User: The target is ferredoxin from Aerococcaceae, and the binder is an antibody Fv.
Target sequence: MKFFVKTEKCIACGRCYLNYPDIFDSTDEGIAFVKETANEKDHTASRNVVYECPTRAIQMVEPDAQV
Starting heavy (HC) and light (LC) variable chains, each numbered sequentially from its first residue: VH: QVQLVQSGAEVKKPGSSVKVSCKASGGNFRRDPISWVRQAPGQGLEWMGWIIPLLDMANYAQKFQGRVIITADESSNTAYMELNSLKSEDTAVYYCAKMLFYAGKKKRDDVIDALAIWGQGTMVTVSS VL: DIVLTQTPLSLPVSLGDQASISCRSSQSLLGRGGINYLHWYLQKPGQSPKLLIYKASDRASGVPDRFSGSGSGTDFTLKISRVEAEDLGVYFCSQTVQVPPLTFGAGTKLELK

Here is the predicted structure of the unmutated complex.
Amino acid sequence: MKFFVKTEKCIACGRCYLNYPDIFDSTDEGIAFVKETANEKDHTASRNVVYECPTRAIQMVEPDAQV
Amino acid sequence: QVQLVQSGAEVKKPGSSVKVSCKASGGNFRRDPISWVRQAPGQGLEWMGWIIPLLDMANYAQKFQGRVIITADESSNTAYMELNSLKSEDTAVYYCAKMLFYAGKKKRDDVIDALAIWGQGTMVTVSS
Amino acid sequence: DIVLTQTPLSLPVSLGDQASISCRSSQSLLGRGGINYLHWYLQKPGQSPKLLIYKASDRASGVPDRFSGSGSGTDFTLKISRVEAEDLGVYFCSQTVQVPPLTFGAGTKLELK
Repeated sequence: MKFFVKTEKCIACGRCYLNYPDIFDSTDEGIAFVKETANEKDHTASRNVVYECPTRAIQMVEPDAQV
Repeated sequence: QVQLVQSGAEVKKPGSSVKVSCKASGGNFRRDPISWVRQAPGQGLEWMGWIIPLLDMANYAQKFQGRVIITADESSNTAYMELNSLKSEDTAVYYCAKMLFYAGKKKRDDVIDALAIWGQGTMVTVSS
Repeated sequence: DIVLTQTPLSLPVSLGDQASISCRSSQSLLGRGGINYLHWYLQKPGQSPKLLIYKASDRASGVPDRFSGSGSGTDFTLKISRVEAEDLGVYFCSQTVQVPPLTFGAGTKLELK
């Protein structure tokens, strides 16, 4: 399970990348994204971030979703 | 300077509805959540719900789910709270309040993440 | 939902006293980045609530330094070093670590003896 950010739902509140800087970063406009260097085990251990996002823009998904 | 100005006091009969307005001036109306909080006479604060205008996304406290509708009009920078099927227990002061979030890569000490701005309150009295 | 328990519910004081108000949370309010999402509001008689302290210890604009917030995780304290007449009213704590919903403590009434 890995994090996915629905960027259209992000309001640039900063919670995820301020609290979980090892997993999330932001654009210059403050829009969150998942860092490429973050691994799946760190994502699962940090699952609470899903509920800390005020818009529920952060989700956990299976990394091998069928194309 | 950010200000929230609410509509005037209302007297309503049981079973009717009330719609309170909250006009914002200044600040970022689109991205900042506008909360509605009520306070019955002599009681504490009760969060009813909020709206994030940019997303047209409202969330409600479970107690009010199904009775409250929160909306926003970006053209007038105004949020609305409608409470339906009024009972005498709904007699309270209704506040709107604005949460100020981080706005981009600006200094982090500008991020309050709390209800920083409050309207003046709207007294709603429900009586026969 | 996160439950916040304030003690005492009523705090009679004389002007010039120190005052201390507690807020306890059913869950940790400490974000992984070291930020405590616990806030304090003061509601003076006949007024709207006003933000007093945010993130456990940061004073809002215009708040005198006789107000200080402390604590982390589940236990938080608001202190007033010398109570003045303008400090009388009801103090509420609130959390924003998990939102929605926002939740409030029941309030602590600071009043003259």
Structures and outcomes alike are computed, not measured: whether a substitution strengthens, weakens or maintains binding is a model's judgment. Take the starting design as the reference, to be replaced whenever a variant beats it. The first variant combines HC Phe101 to Tyr, HC Arg108 to Gln, LC Arg32 to Glu and LC Pro100 to Ile. Which is predicted to bind more tightly, variant or reference?

Expert: The reference, by a large predicted margin. In it, Phe101 (CDR-H3) packs against the target's Ile11, Cys13 and Pro54, and Arg108 (CDR-H3) against Leu18. LC Arg32 (CDR-L1) pairs with the target's Asp22, and the backbone of LC Pro100 (CDR-L3) hydrogen-bonds to Arg56. The variant yields no reliable pose, so its contacts can't be read. One plausible factor is charge: Glu32 would repel Asp22.

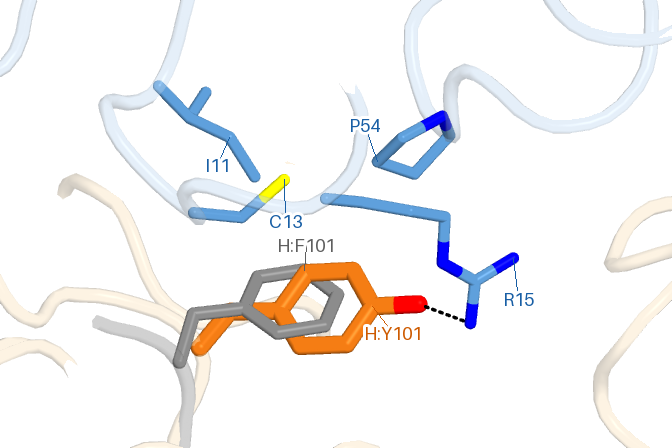
HC Phe101 to Tyr, with the old side chain in gray, the new one in orange and the target's Ile11, Cys13, Arg15 and Pro54 in blue. These views use one predicted model apiece and draw its polar contacts as dashes; a bond that most other predictions lack is treated as absent in the text.

User: Next, HC Arg31 to Ile, HC Tyr102 to Phe and LC Gly33 to His. Is this variant a downgrade?

Expert: Yes, a large one is predicted. In the reference, Arg31 (CDR-H1) and Tyr102 (CDR-H3) make only light contact around the target's Ile11, while the backbone of LC Gly33 (CDR-L1) hydrogen-bonds with Asn19. Again the model finds no trustworthy pose. Histidine is far bulkier than glycine and may crowd that close approach, though the three substitutions can't be separated.

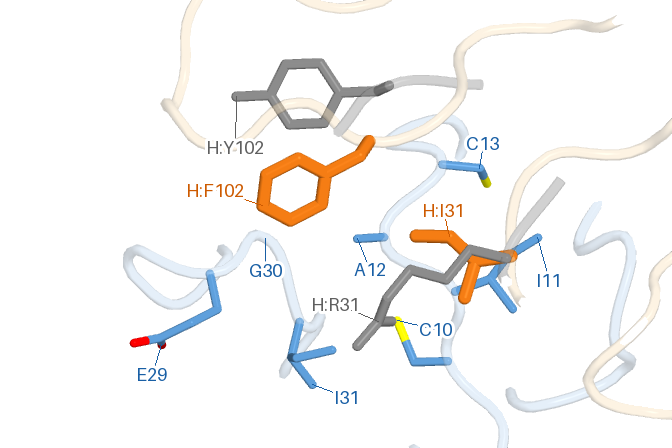
HC Arg31 to Ile and Tyr102 to Phe, near the target's Cys10, Ile11, Ala12, Cys13, Glu29, Gly30 and Ile31.

User: Do HC Phe101 to Gln, LC Gly31 to Tyr and LC Val97 to Ile reduce binding?

Expert: Yes, a plain reduction is predicted. Gln101 still touches the target's Ile11 and Cys13 but loses Pro54. LC Tyr31 (CDR-L1) gains packing on Asn19 and a hydrogen bond to Glu52, and LC Ile97 (CDR-L3) keeps its backbone hydrogen bond to Arg15. The pose shifts, however, and HC Trp50 and LC Val99 also come off Pro54. Losing nonpolar packing there probably outweighs the gains.

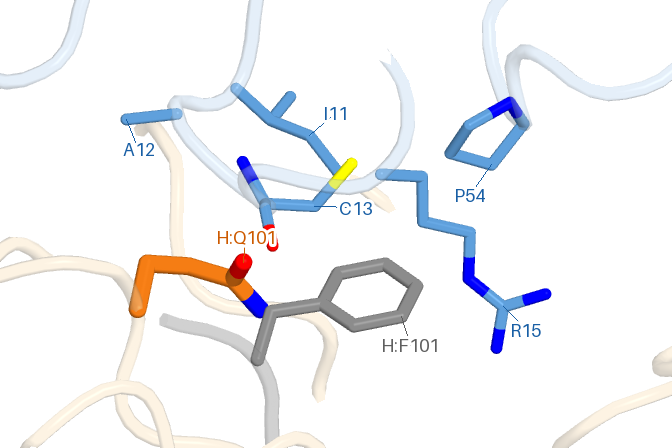
HC Phe101 to Gln, with the target's Ile11, Ala12, Cys13, Arg15 and Pro54.

User: Should I expect a boost from HC Phe101 to Leu, LC Gly33 to Tyr and LC Pro100 to Asp?

Expert: No, a plain decline is predicted. Leu101 stays on the target's Pro54 but loses Ile11 and Cys13. LC Tyr33 packs on Asn19 and Pro21, yet the backbone hydrogen bonds to Asn19 disappear. LC Asp100 forms a salt bridge with Arg56, which evidently doesn't compensate. Leucine's smaller side chain, lacking a ring, may cover less of the surface.

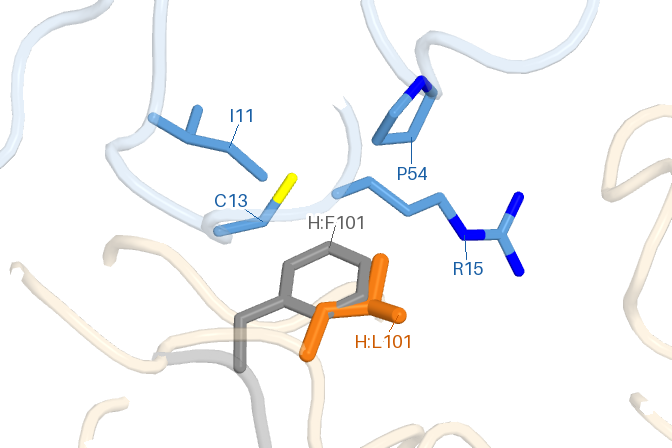
HC Phe101 to Leu, with the target's Ile11, Cys13, Arg15 and Pro54.

User: Has binding improved with LC Tyr37 to Asp, LC Val97 to Trp and LC Pro100 to Ala?

Expert: No, it is predicted to fall sharply. In the reference, LC Tyr37 (CDR-L1) packs on the target's Arg15 and hydrogen-bonds to Asn19, while LC Val97 and Pro100 contribute backbone hydrogen bonds to Arg15 and Arg56. No dependable pose emerges for the variant. Aspartate could attract Arg15 but has no aromatic ring to pack on it, which may contribute.

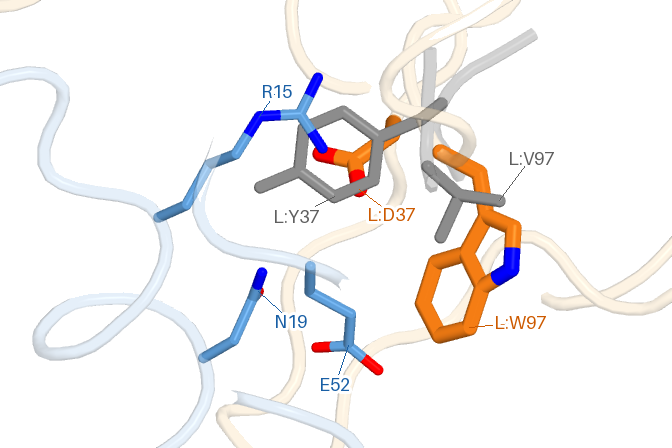
LC Tyr37 to Asp and Val97 to Trp, with the target's Arg15, Asn19 and Glu52.

User: Compare the reference with HC Ile52 to Glu, HC Lys105 to Tyr, HC Asp113 to His and LC Gly33 to Gln. Which binds more tightly?

Expert: The reference, by a wide predicted margin. There, Ile52 (CDR-H2) packs on the target's Ile11, Lys105 (CDR-H3) hydrogen-bonds to Ser26, Asp113 (CDR-H3) forms a salt bridge with Arg15, and LC Gly33 holds Asn19 through its backbone. The variant's pose is too uncertain to interpret. Replacing Asp113 removes a negative charge facing Arg15, a likely but unproven contributor.

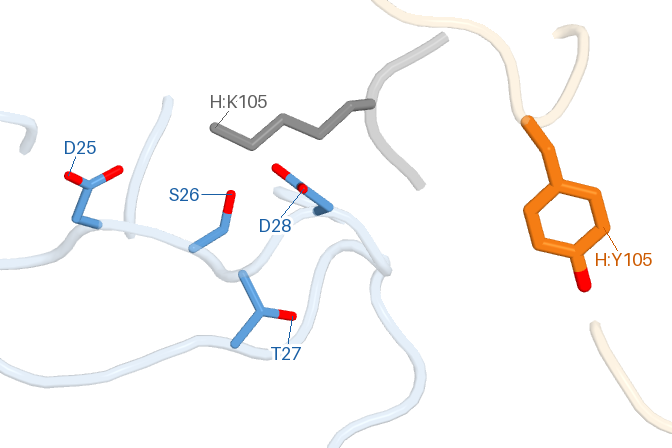
HC Lys105 to Tyr, the variant laid onto the earlier design's pose, with the target's Asp25, Ser26, Thr27 and Asp28.

User: Is the variant with HC Lys106 to Gly, HC Val111 to Pro and LC Pro100 to Phe a downgrade?

Expert: No, a plain upgrade is predicted, so all three substitutions enter the reference. Pro111 (CDR-H3) now packs on the target's Cys13 and Leu18, where Val111 had no steady contact. Gly106 (CDR-H3) only grazes Asp28, and LC Phe100 has no steady contact. As the pose shifts, Phe101 trades Pro54 for Ala12, and LC Val99 trades its backbone hydrogen bond to Arg56 for packing on Arg15. Nonpolar contact at Leu18 may help, but the substitutions came together.

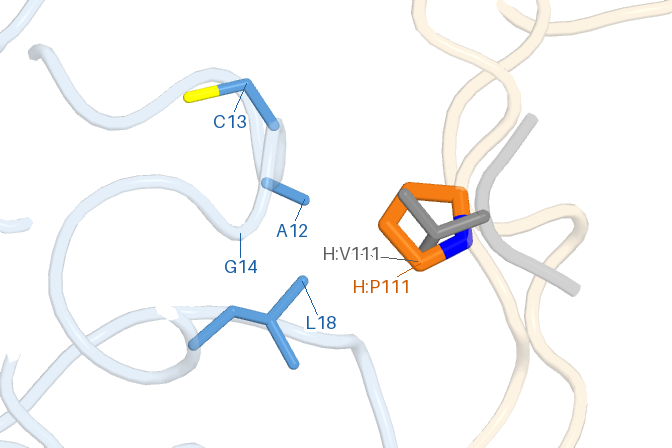
HC Val111 to Pro, the old binder laid onto the new pose, with the target's Ala12, Cys13, Gly14 and Leu18.

User: Do HC Arg31 to Asn, HC Phe101 to Leu and LC Thr96 to Glu reduce binding to the target?

Expert: Yes, greatly, according to the prediction. In the reference, Arg31 packs on the target's Ile11, Phe101 covers Ile11, Ala12 and Cys13, and LC Thr96 (CDR-L3) hydrogen-bonds to Arg15 through both backbone and side chain. The variant has no pose worth reading. Glu96 should attract Arg15, so charge there doesn't explain the drop; losing the ring at 101 might.

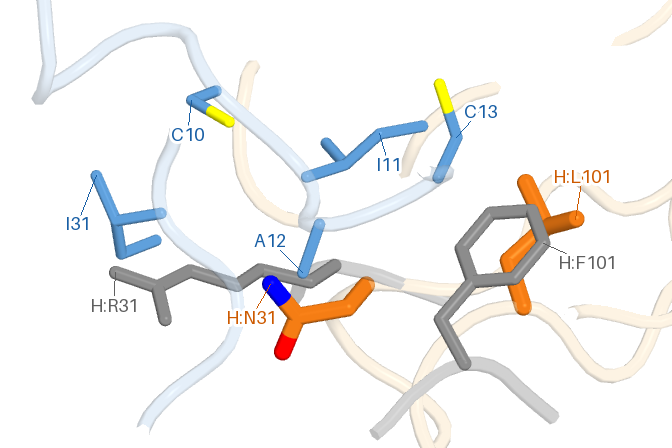
HC Arg31 to Asn and Phe101 to Leu, with the target's Cys10, Ile11, Ala12, Cys13 and Ile31.

User: Should I expect HC Pro53 to Ala, HC Asp109 to Lys and LC Val97 to Ser to boost binding?

Expert: Yes, a plain boost is predicted, and this variant becomes the reference. Neither Ala53 (CDR-H2) nor Lys109 (CDR-H3) has a steady target contact, just like the residues they replace, and Ser97 keeps the backbone hydrogen bond to the target's Arg15. Elsewhere, HC Tyr102 gains a hydrogen bond to Tyr17 and LC Val99 packs on Glu52, while Phe101 loses Ala12, Pro111 loses Cys13 and LC Thr96 loses its side-chain bond to Arg15. These mixed changes don't clearly explain the gain.

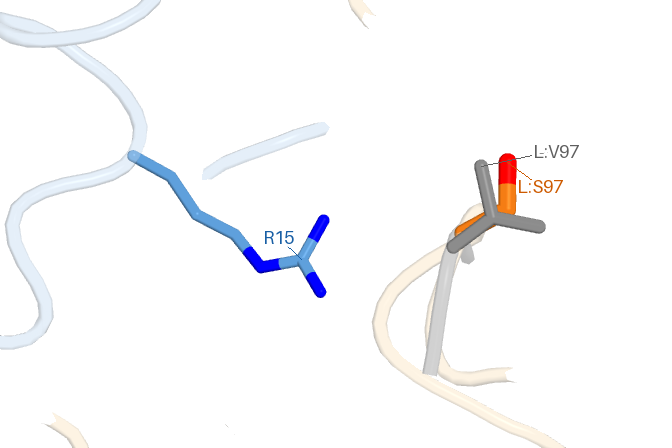
LC Val97 to Ser, with the target's Arg15.

User: Against that reference, does the version with HC Arg108 to His, HC Pro111 to Arg and LC Ser97 to Gly improve binding?

Expert: No, binding is predicted to be on a par, and the reference stays. Arg111 gives up Leu18 for light touches along the target's surface, His108 grazes Tyr17, Asp25 and Ser26, and Gly97 loses its steady backbone bond to Arg15. In return, HC Lys107 forms a salt bridge with Asp25, and HC Arg31 hydrogen-bonds to the backbone of Cys10. Gains and losses may simply cancel.

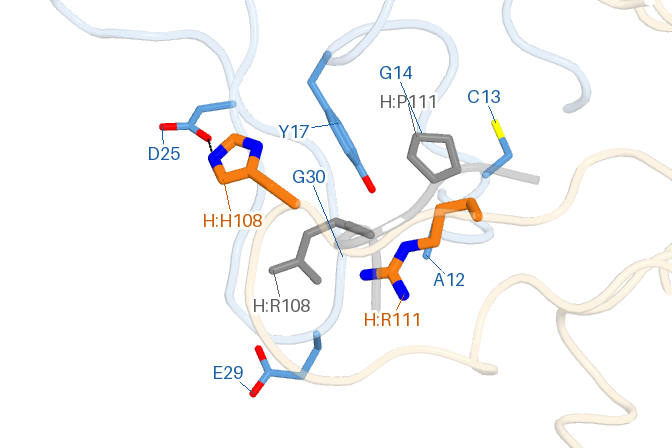
HC Arg108 to His and Pro111 to Arg, the old binder laid onto the new pose, with the target's Ala12, Cys13, Gly14, Tyr17, Asp25, Glu29 and Gly30.

User: Which binds more tightly, the reference or the variant with HC Trp50 to Leu, HC Ile52 to Leu and LC Gly31 to Asn?

Expert: The reference, with a large predicted advantage. Trp50 (CDR-H2) packs on the target's Pro54, but Leu50 touches nothing steadily. Leu52 keeps Thr55 and loses Ile11. LC Asn31 gains Asn19 and a hydrogen bond to Glu52, yet the pose shifts and LC Gly33 loses its backbone bond to Asn19. Leucine is probably too small to replace tryptophan's broad aromatic surface.

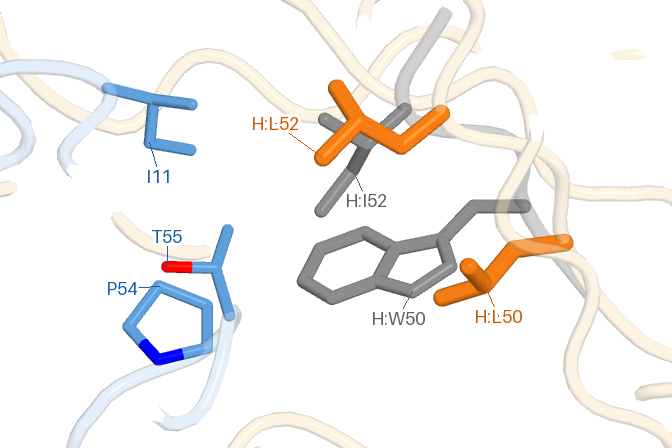
HC Trp50 to Leu and Ile52 to Leu, with the target's Ile11, Pro54 and Thr55.

User: Would LC Tyr37 to Gly, LC Thr96 to Leu and LC Ser97 to Val be a downgrade?

Expert: Yes, a plain one is predicted. LC Tyr37's packing on the target's Arg15 and its hydrogen bond to Asn19 both vanish, as glycine has no side chain to supply them. Leu96 and Val97 keep their backbone bonds to Arg15. HC Tyr102 also loses its bond to Tyr17 as the pose shifts. The loss at 37 is the likeliest reason, though not an isolated one.

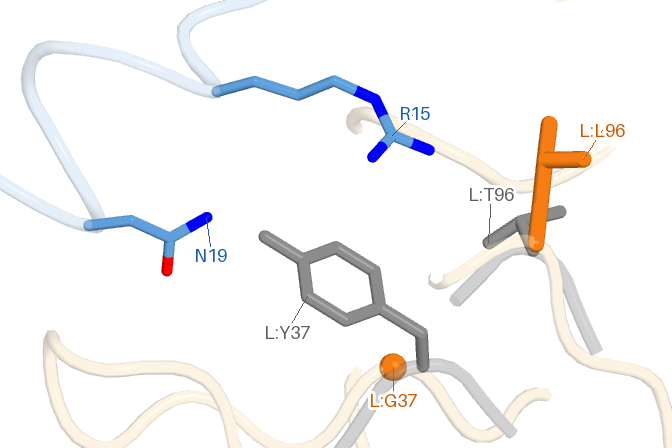
LC Tyr37 to Gly and Thr96 to Leu, with the target's Arg15 and Asn19.

User: Do HC Leu55 to Phe, HC Phe101 to Leu, LC Gly31 to Arg and LC Tyr37 to Phe reduce binding?

Expert: Yes, a large reduction is predicted, despite some new contacts. Phe55 (CDR-H2) keeps the target's Lys9 and Thr55 and adds Ile11, and LC Arg31 forms a salt bridge with Glu52. But Leu101 retains only Cys13, and LC Phe37 packs on Asn19 without touching Arg15. Phenylalanine lacks tyrosine's hydroxyl, so the hydrogen bond to Asn19 is gone, which may be part of the cost.

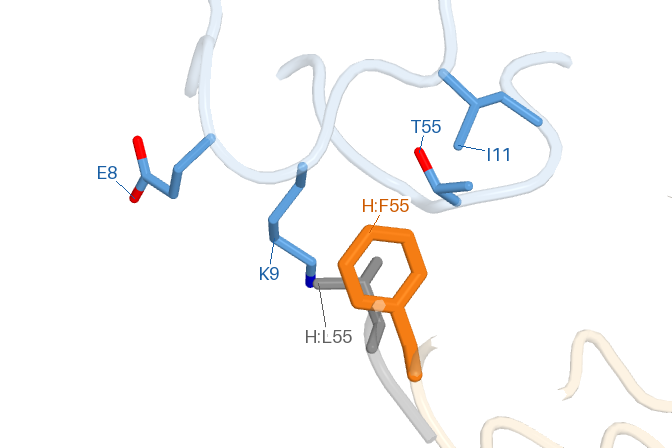
HC Leu55 to Phe, with the target's Glu8, Lys9, Ile11 and Thr55.

User: Should I expect HC Leu55 to Tyr, HC Asp113 to Glu and LC Ser97 to Tyr to boost binding?

Expert: No, expect a plain decline, on the predictions. Tyr55 hydrogen-bonds to the backbone of the target's Glu8 and Lys9 but no longer packs on Thr55. Glu113 keeps the salt bridge with Arg15, and LC Tyr97 keeps its backbone bond there. HC Tyr102 loses its bond to Tyr17. With so much preserved, the contacts don't fully explain the decline.

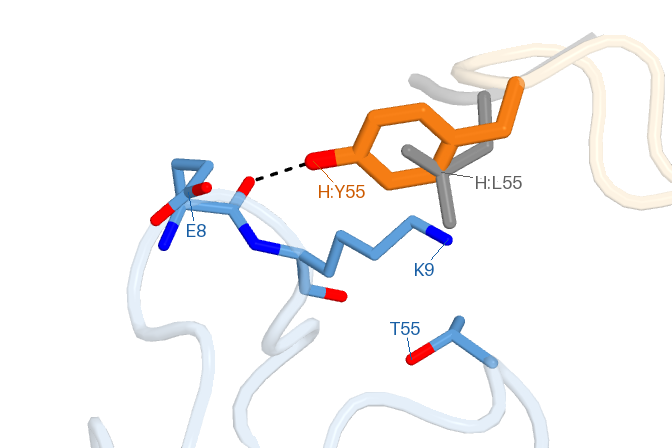
HC Leu55 to Tyr, with the target's Glu8, Lys9 and Thr55.

User: Has binding improved with HC Ile34 to Thr, HC Pro111 to Val, LC Leu38 to Phe and LC Pro101 to Ala?

Expert: Yes, a plain improvement is predicted, and the variant becomes the reference. Val111, the starting residue restored, still packs on the target's Leu18. The substitutions at HC 34 (CDR-H1), LC 38 (CDR-L1) and LC 101 (CDR-L3) touch nothing steadily before or after. Elsewhere, HC Ile52 and LC Phe100 now pack on Pro54, and HC Tyr102 hydrogen-bonds to the backbone of Cys13. That added packing may help, but which substitution brings it about is unclear.

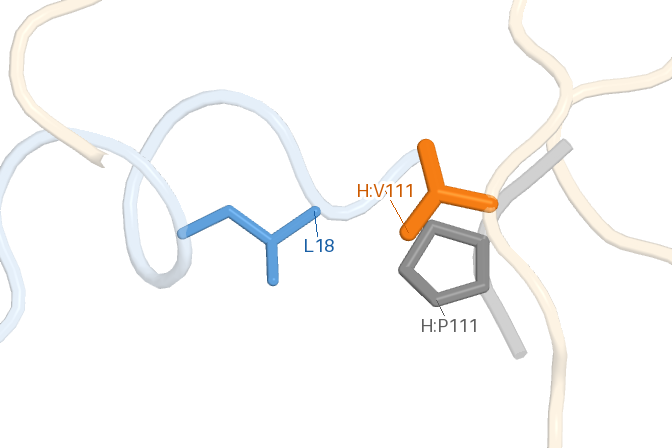
HC Pro111 to Val, with the target's Leu18.

User: Compare this reference with HC Tyr102 to Phe, LC Thr96 to Asp, LC Val99 to Lys and LC Phe100 to Val. Which binds more tightly?

Expert: The reference, by a large predicted margin. Phe102 loses the hydrogen bond to Cys13 and its packing on Cys13 and Gly14. LC Val100 loses the target's Pro54 and Arg56. LC Asp96 gains a salt bridge with Arg15, but LC Lys99, though still packed there, sets a second positive charge beside Arg15. That repulsion may contribute; no single substitution can be blamed.

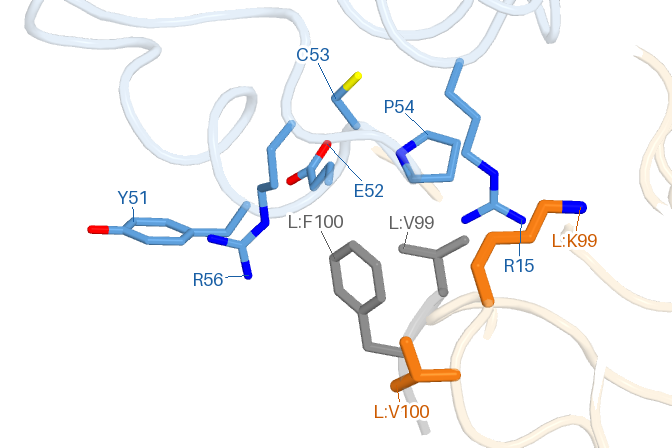
LC Val99 to Lys and Phe100 to Val, with the target's Arg15, Tyr51, Glu52, Cys53, Pro54 and Arg56.

User: Which design ends up best, and what does this target want from a binder?

Expert: The best is the variant that introduced HC Ile34 to Thr, together with everything carried into it. It is predicted to bind far better than the start, with moderate confidence in its interface.
Final heavy and light chains: VH: QVQLVQSGAEVKKPGSSVKVSCKASGGNFRRDPTSWVRQAPGQGLEWMGWIIALLDMANYAQKFQGRVIITADESSNTAYMELNSLKSEDTAVYYCAKMLFYAGKGKRKDVIDALAIWGQGTMVTVSS VL: DIVLTQTPLSLPVSLGDQASISCRSSQSLLGRGGINYFHWYLQKPGQSPKLLIYKASDRASGVPDRFSGSGSGTDFTLKISRVEAEDLGVYFCSQTSQVFALTFGAGTKLELK

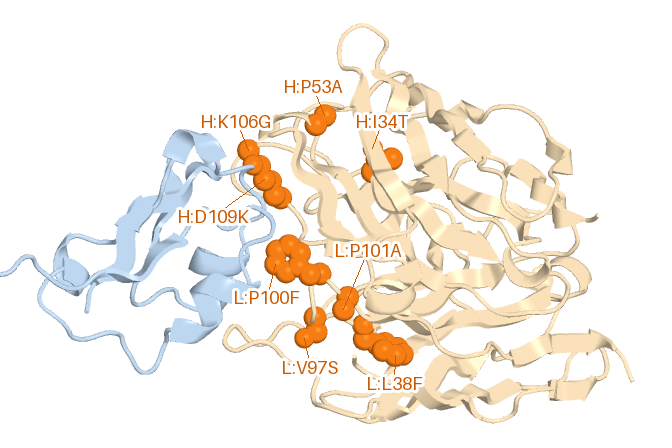
The whole final complex, target pale blue and binder pale orange, with side chains that differ from the start as orange spheres.

The predictions favor a nonpolar, partly aromatic heavy-chain surface over ferredoxin's Ile11, Cys13, Pro54 and Thr55: Trp50, Ile52, Leu55 and Phe101. Every variant replacing Phe101, whether with Tyr, Gln or Leu, fares worse. Tyr102 seems to need its hydroxyl, as both variants with Phe there fall sharply. At 111, Val or Pro suits Leu18, though a variant with Arg holds level. An acid at 113 can pair with Arg15.

On the light chain, they favor Gly33 close to Asn19, Tyr37 bridging Arg15 and Asn19, and Arg32 near Tyr20 and Ser46. Position 97 works mainly through its backbone, and Phe100 can cover Pro54 and Arg56. Best avoided are bulk at Gly33, loss of Tyr37's ring or hydroxyl, and positive charge at 99 near Arg15. New bonds to Glu52 from position 31 never accompany a gain. Because substitutions were always combined, these are leanings, not isolated effects.